A phenylalanine in a surface loop, flanked along the chain by small and polar residues, is the landmark of this site on a ricin B lectin domain-containing protein from Paramarasmius palmivorus. The binder is a helical miniprotein of 65 residues. Every structure and outcome described here is computed, and none is measured.

Target sequence: MGVLKTGYYKLENNGYFVALPTHTSGSRLSLQNDDGTSGLKWHIDKHDNGAFYTIFSEYDDVSGRKLGASVSAMETSADICGETGGSKHWIIKAVGEGIYTITISGLAWTNTKDEVVQLETLDETPKDSQKWQFKMWD

Starting binder sequence: DEEEEMLRRAYEEYLALIERQAEENGLTDEFNRFRAELERLEGKISYEKLIQRAQRFAFQYFRNL

The two are predicted to dock like this:
């Protein structure tokens, strides 16, 4: 199981891919089929000295400022959203080959109804809905 | 081990970022009290748990941490 390297990725769970659906700060991330658009392209940057990552959509807004993956609340069922001004510092940890959990304060990115990504409690054994396949963007 | 050392470095780096933001926003006293609480817990709980506490503190006060 490998440490995730800085790079460009699609993020997949249950056949659906994480997308920034609009270039509006506060917009919820959605899950959709792979349509090859840049809304599915995520720049994931590993920080020095640790397990922290920032996650930015490669879908530029008109201001030229990229939206970072964030949350409006640090609680279960909170939506992951795109924010102008930056990404939260996410912990990304390998749980299989090419498969990772993404967490903040013990709460994990979770596929909710194949529609949105929400924070839910990460148990000692991650649920399948919390295991994200990171596929390199060609 | 290697993972624990990586988490220790991440914890220290993250606290340094929080401290800088606290100083820039006039929250030094709040941070110092929080840091003292974390220092009492070091060695008693894991670095993963210490990081989780730091993330909740940062969320209360700062947008991009």
């Amino acid at each position: 199981m490998g440490v995730l390297k800085t790079g460009y990725y699609k993020l997949e769970n249950n056949g659906y891919f994480v997308a920034l659906p609009t270039h509006t700060s506060g917009s919820r991330l959605s899950l959709q089929n792979d349509d090859g658009t840049s809304g599915l392209k995520w720049h994931i940057d590993k920080h020095d000295n640790g397990a922290f990552y920032t996650i930015f959509s490669e879908y530029d807004d008109v201001s030229g400022r990229k939206l970072g993956a964030s949350v409006s609340a640090m609680e279960t069922s909170a939506d992951i959203c795109g924010e102008t001004g930056g990404s939260k510092h996410w912990i990304i940890k390998a749980v299989g080959e090419g498969i990772y959990t993404i967490t903040i304060s013990g709460l994990a990115w979770t596929n909710t109804k194949d529609e949105v990504v929400q924070l839910e409690t990460l148990d000692e054994t991650p649920k399948d809905s919390q295991k994200w396949q990171f596929k390199m963007w060609d | 081990d290697e993972e624990e050392e990586m988490l220790r470095r991440a914890y220290e780096e993250y606290l340094a970022l929080i401290e800088r933001q606290a100083e820039e926003n006039g929250l030094t006293d709040e941070f110092n009290r929080f840091r003292a609480e974390l220092e009492r817990l070091e060695g008693k709980i894991s670095y993963e748990k210490l990081i989780q506490r730091a993330q909740r503190f940062a969320f209360q006060y700062f947008r991009n941490l």

The landmark, target Phe52, touches Ala10 and Tyr14 of the binder's first helix and Ile51 of its third. The third helix also lies against target Met74, Lys88 and Ser105. Each variant is compared with the parent sequence, meaning the best design so far, and all edits are made in the binder.

The variant p.Gln52Glu is predicted to be tolerated, with no real gain. Binder Gln52, in the third helix, rests on target Ser105 and hydrogen-bonds to it through its own backbone. Glutamate could keep such a bond, but this variant has no reliable pose to confirm it, and the parent sequence stays.

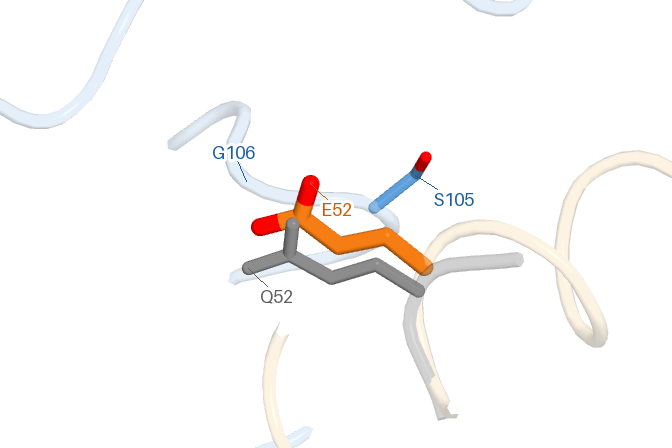
The p.Gln52Glu edit near target Ser105 and Gly106, with the old side chain gray, the new one orange and target residues blue. Dashes in these pictures mark polar contacts in a single prediction; a bond that most other predictions lack is treated as absent in the text.

With p.Gln52Arg, the modelled interaction is about unchanged. Arginine's contacts with target Ser105 are unknown because the pose is again uncertain. Neither charge helps in this background, and the edit is dropped.

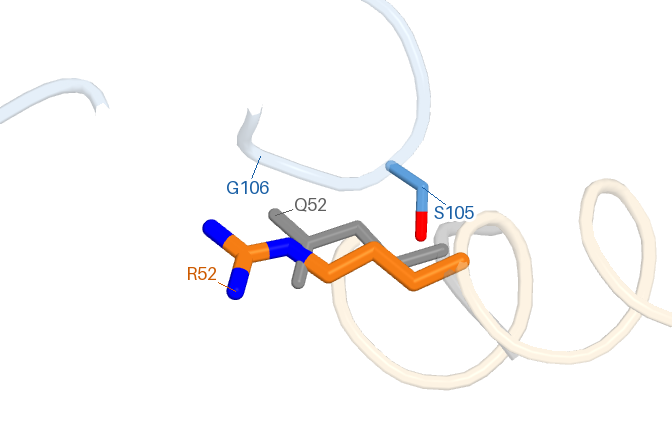
The p.Gln52Arg edit near target Ser105 and Gly106.

The edit p.Met6Asn is predicted to make little difference. In the first helix, methionine lies against target Gly50, whereas the shorter, polar asparagine only grazes Asn49. Binder Phe62 and Leu65 gain backbone hydrogen bonds to target Lys88 and His89, which may offset the lost packing. Met6 is retained.

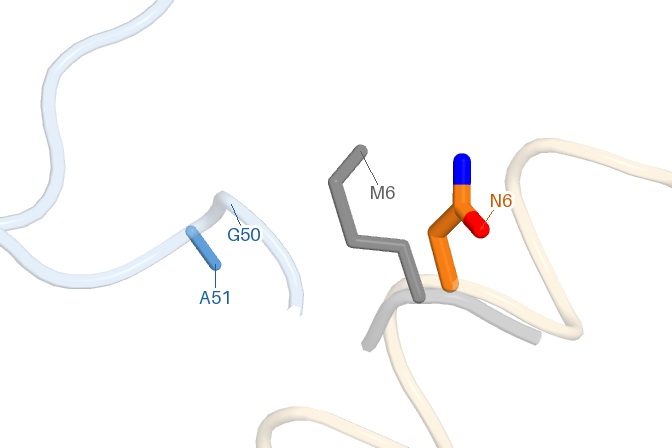
The p.Met6Asn edit near target Gly50 and Ala51.

A variant combining p.Leu17Phe and p.Phe59Ile is predicted to bind more weakly. Leu17 in the first helix hardly reaches target His89, while Phe59 in the third spreads over Ala73, Met74 and Lys88. Isoleucine may cover that patch less well than a broad ring, but with two edits and no dependable pose the cause is unresolved. Neither is kept.

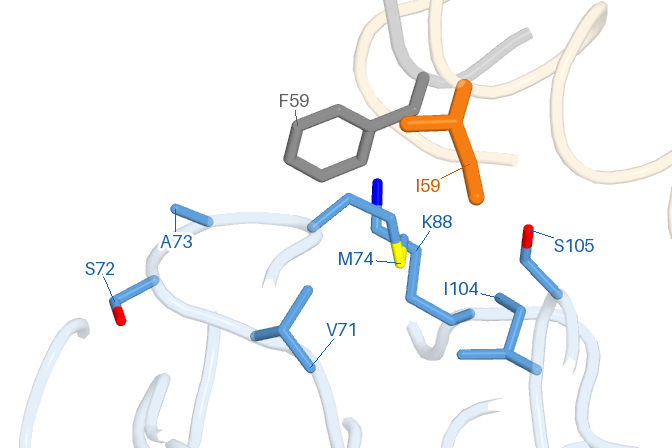
The p.Phe59Ile edit among target Val71, Ser72, Ala73, Met74, Lys88, Ile104 and Ser105.

With p.Tyr14Pro, the modelled interaction gets weaker. The tyrosine lies against target Phe52 and His89, and the proline variant cannot be placed with confidence. Proline removes the ring and lacks the backbone NH that a helix needs, so both packing and helix shape probably suffer. The edit is discarded.

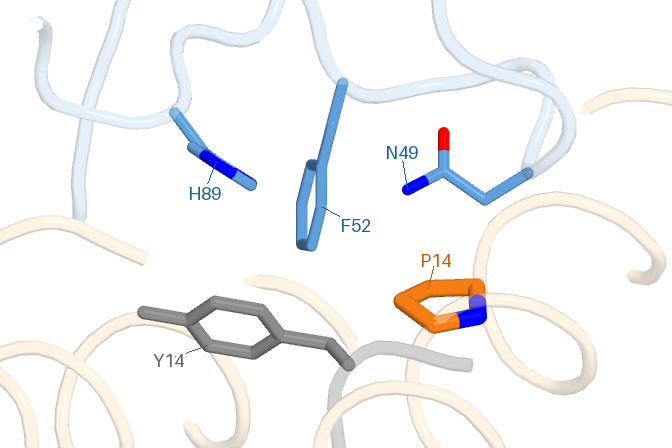
The p.Tyr14Pro edit near target Asn49, Phe52 and His89.

The edit p.Arg9Tyr is predicted to be tolerated. Both residues lean from the first helix onto target Asn49, suggesting that this contact does not need a positive charge. With nothing gained, Arg9 stays.

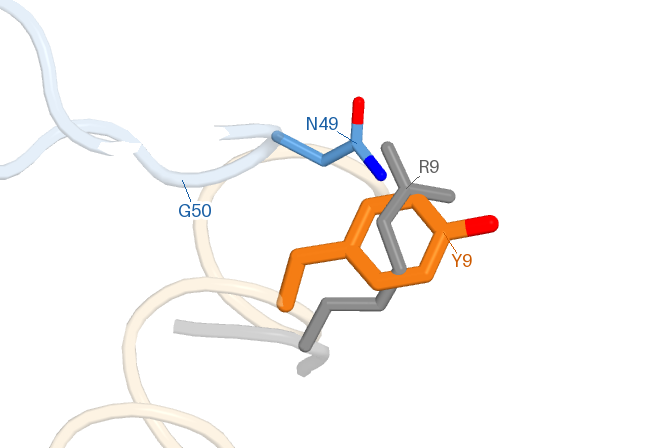
The p.Arg9Tyr edit near target Asn49 and Gly50.

The variant p.Tyr14Phe is predicted to bind much more tightly. The ring still meets target Phe52 and His89, having lost only its hydroxyl. Nearby, binder Ala10 trades its packing on Gly50 for packing on Asn49, and Glu13 now touches and hydrogen-bonds to Asn49. The hydroxyl may have been costly to bury or may have kept the helix from settling. This variant becomes the parent sequence.

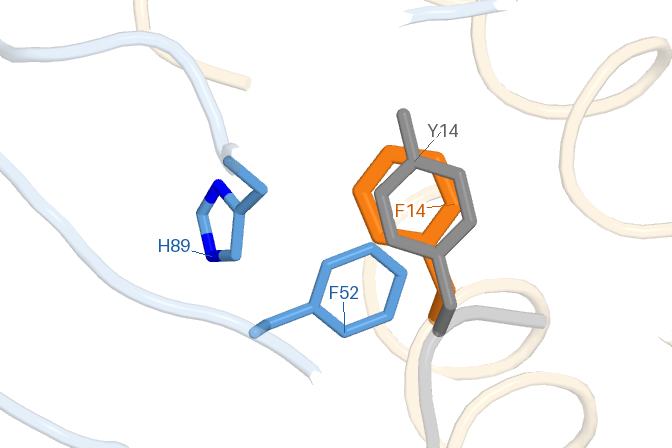
The p.Tyr14Phe edit beside target Phe52 and His89.

The edit p.Ala10Gly is predicted to be damaging. Alanine's methyl group fits against target Asn49 and Phe52, but glycine only skims the loop from Asn49 to Phe52, and binder Arg56 loses its packing on Met74. Glycine probably leaves a gap and makes the first helix less stable. Ala10 is retained.

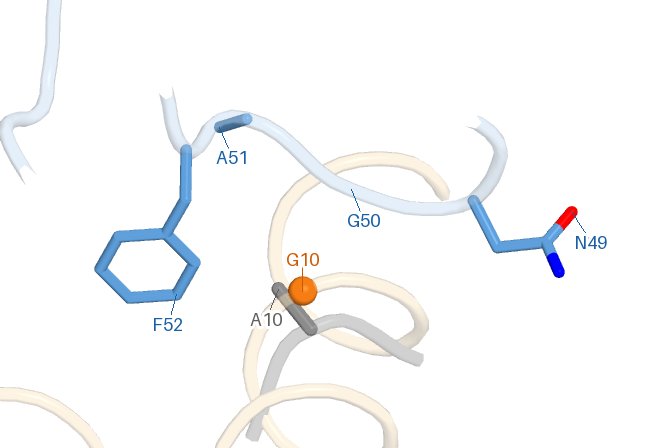
The p.Ala10Gly edit facing target Asn49, Gly50, Ala51 and Phe52.

When p.Ala10Ile is paired with p.Arg56Asn, the modelled interaction gets much weaker. In the parent sequence, Ala10 sits close to target Asn49 and Phe52, while Arg56 in the third helix packs against Met74 and hydrogen-bonds to its backbone and to Ser105. Isoleucine may be too bulky and asparagine too short, but no trustworthy pose emerges and the effects cannot be separated. Both are dropped.

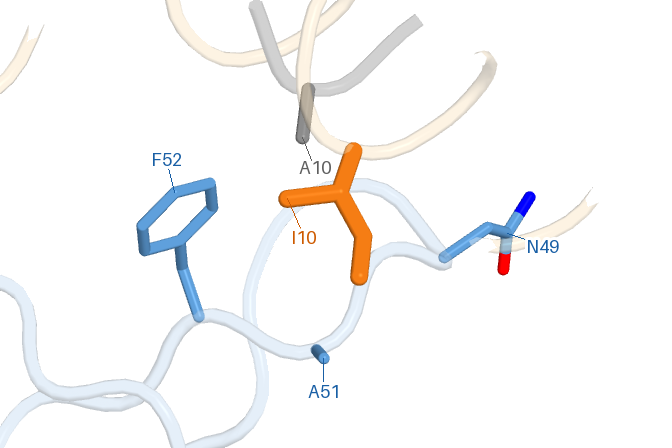
The p.Ala10Ile edit facing target Asn49, Ala51 and Phe52.

Together, p.Leu7Phe and p.Gln52Glu are predicted to be strongly advantageous. Leu7 in the first helix only brushes target Ala51, whereas phenylalanine packs against both Ala51 and Lys93, whose long hydrocarbon stem can support a ring. Glu52 keeps glutamine's contacts with Ser105 and Gly106, and binder Arg56 loses its packing on Met74. The new contacts and the earlier neutral result for glutamate point toward Phe7, but it is never tested alone, so the gain belongs to the pair. Both enter the parent sequence.

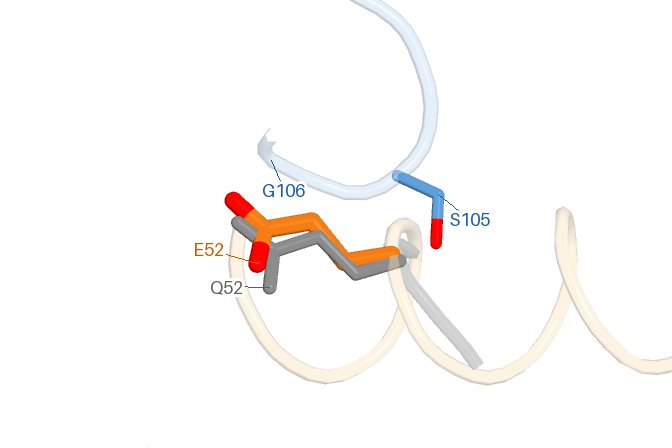
The p.Gln52Glu edit near target Ser105 and Gly106.

A variant carrying p.Ala10Gly and p.Arg56Ala is predicted to bind far more weakly. Glycine gives up the packing on target Asn49 and Phe52, alanine cannot make arginine's hydrogen bonds to Ser105 and the Met74 backbone, and binder Phe7 slips off Ala51. Both helices lose contacts, so neither edit can take all the blame, and neither is kept.

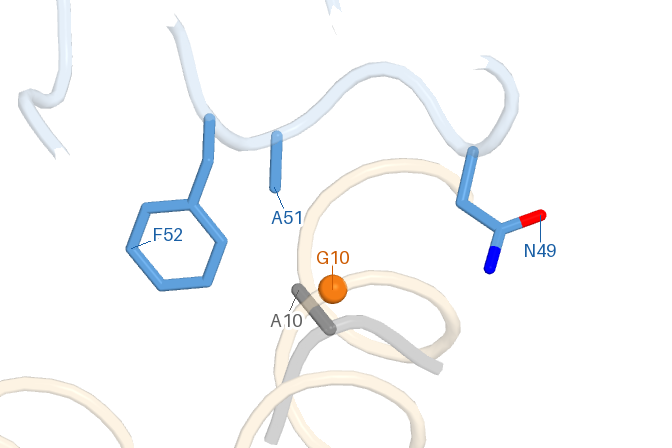
The p.Ala10Gly edit facing target Asn49, Ala51 and Phe52.

With p.Asn64Tyr, predicted binding holds about steady. Asparagine, in the binder's terminal loop, is only marginally in contact with target Lys88. Tyrosine reaches Gly85 and Gly86 and hydrogen-bonds to the backbone of Thr84. These added contacts bring no evident benefit, perhaps because ordering a flexible tail has a cost, and Asn64 stays.

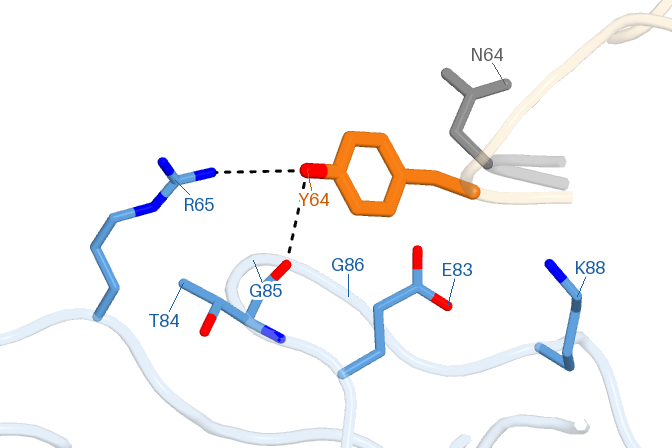
The p.Asn64Tyr edit near target Arg65, Glu83, Thr84, Gly85, Gly86 and Lys88.

The pair p.Ala10Glu and p.Arg56Lys makes the modelled interaction weaker. Glutamate replaces alanine's compact fit with packing on target His47, Gly50, Ala51 and Phe52, and hydrogen-bonds to His47 and the backbone of Ala51 and Phe52. Lysine loses arginine's hydrogen bonds and scarcely reaches Ser105. Binder Gln55 gains contact with Phe52, but Phe7 leaves Lys93, Phe14 leaves His89 and Glu13 loses its bond to Asn49. The larger residue at position 10 may displace the helix, though lysine could also account for the decline. Both are rejected.

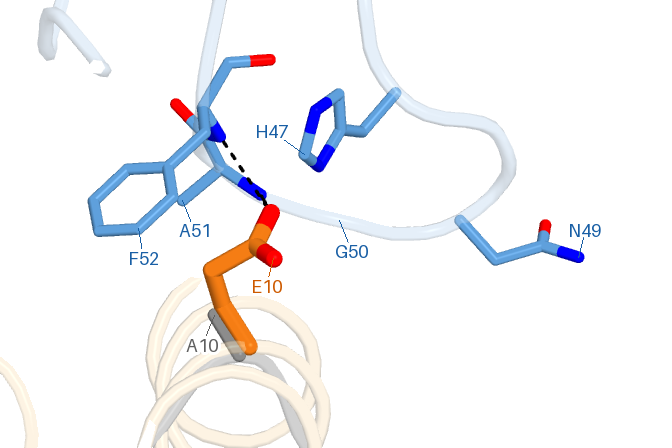
The p.Ala10Glu edit among target His47, Asn49, Gly50, Ala51 and Phe52.

Combining p.Ala10Gly with p.Glu13Asp is predicted to be severely damaging. Glycine again loses the close fit to target Asn49 and Phe52. Aspartate, one methylene shorter than glutamate, touches Asn49 without hydrogen-bonding to it. Both residues also favor a helix less than those they replace, and the parent sequence is kept.

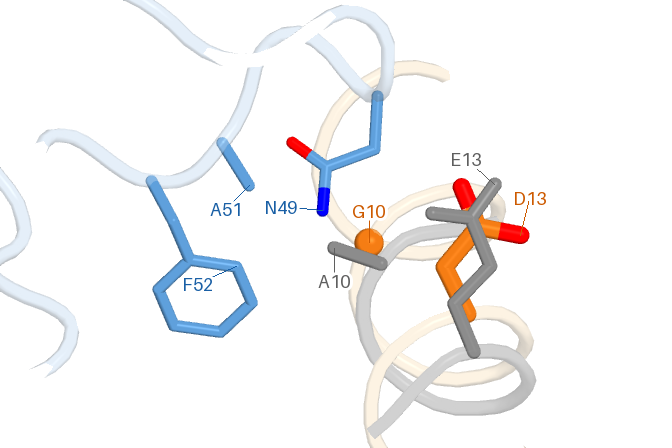
The p.Ala10Gly and p.Glu13Asp edits near target Asn49, Ala51 and Phe52.

The edit p.Asn32Arg leaves the modelled interaction essentially as it was. Neither residue makes a lasting contact with the target from this position in the second helix, which fits the lack of effect. Asn32 is retained.

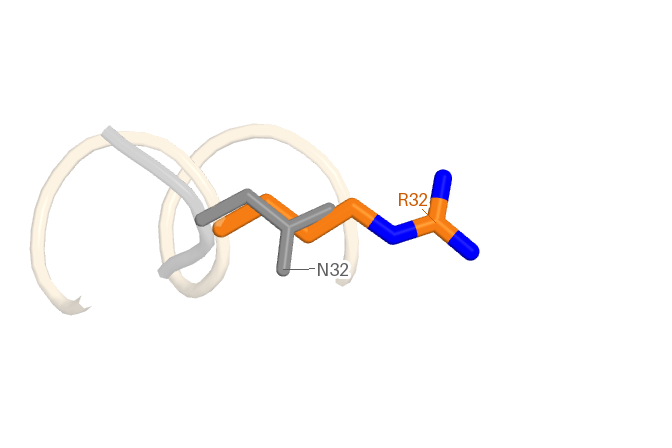
The p.Asn32Arg edit, with no target residue close enough to be drawn.

Made alone in the current parent sequence, p.Ala10Gly is predicted to bind much more weakly. Firm packing on target Asn49 and Phe52 again fades to glancing contact, and new packing of binder Arg9 on Asn49 does not make up for it. Since glycine alone produces a large loss, its pairings with p.Arg56Ala and p.Glu13Asp say little about those partners. Ala10 stays.

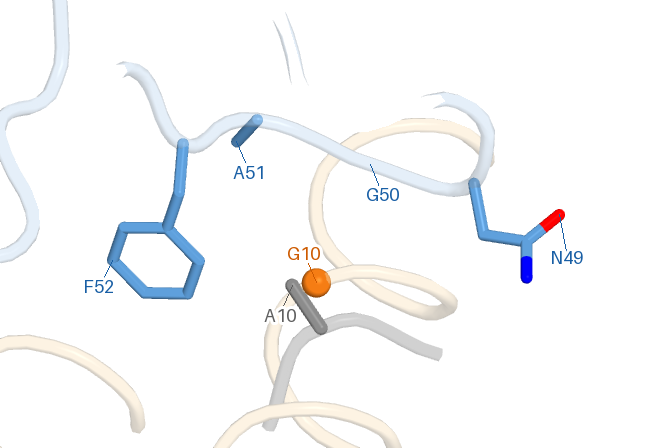
The p.Ala10Gly edit facing target Asn49, Gly50, Ala51 and Phe52.

The best design overall carries p.Leu7Phe, p.Tyr14Phe and p.Gln52Glu. Its interface is modelled with confidence, and it is predicted to bind far more tightly than the starting binder.

Final binder sequence: DEEEEMFRRAYEEFLALIERQAEENGLTDEFNRFRAELERLEGKISYEKLIERAQRFAFQYFRNL

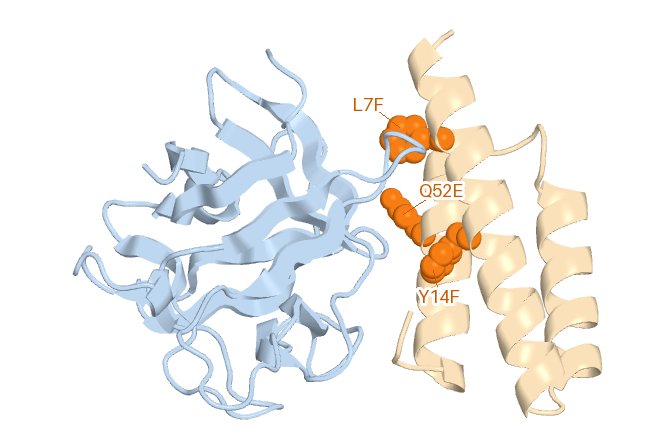
The whole final complex, with the target pale blue, the binder pale orange and the side chains that differ from the start as orange spheres.

The predictions favor a close, largely nonpolar fit around target Phe52. The clearest preferences are phenylalanine over tyrosine at binder position 14, against Phe52 and His89, and alanine at position 10, against Asn49 and Phe52. Ile51 completes this cluster, and Glu13 supplies a hydrogen bond to Asn49. A ring at position 7, reaching target Ala51 and Lys93, is favored in combination with Glu52.

On the third helix, the models support keeping Arg56 for its reach to target Ser105 and the Met74 backbone, and Phe59 for covering Val71, Ala73, Met74 and Lys88, although neither is edited alone. Binder Gln55 bonds to the backbone of His89 and Ser105, and Glu48 forms a salt bridge with Lys93, both untested by any edit. Positions 6, 9, 32 and 64 appear tolerant of the substitutions tried. The predictions argue against glycine at position 10 and proline at position 14, and less certainly against bulk at position 10 or shorter side chains at positions 56 and 59.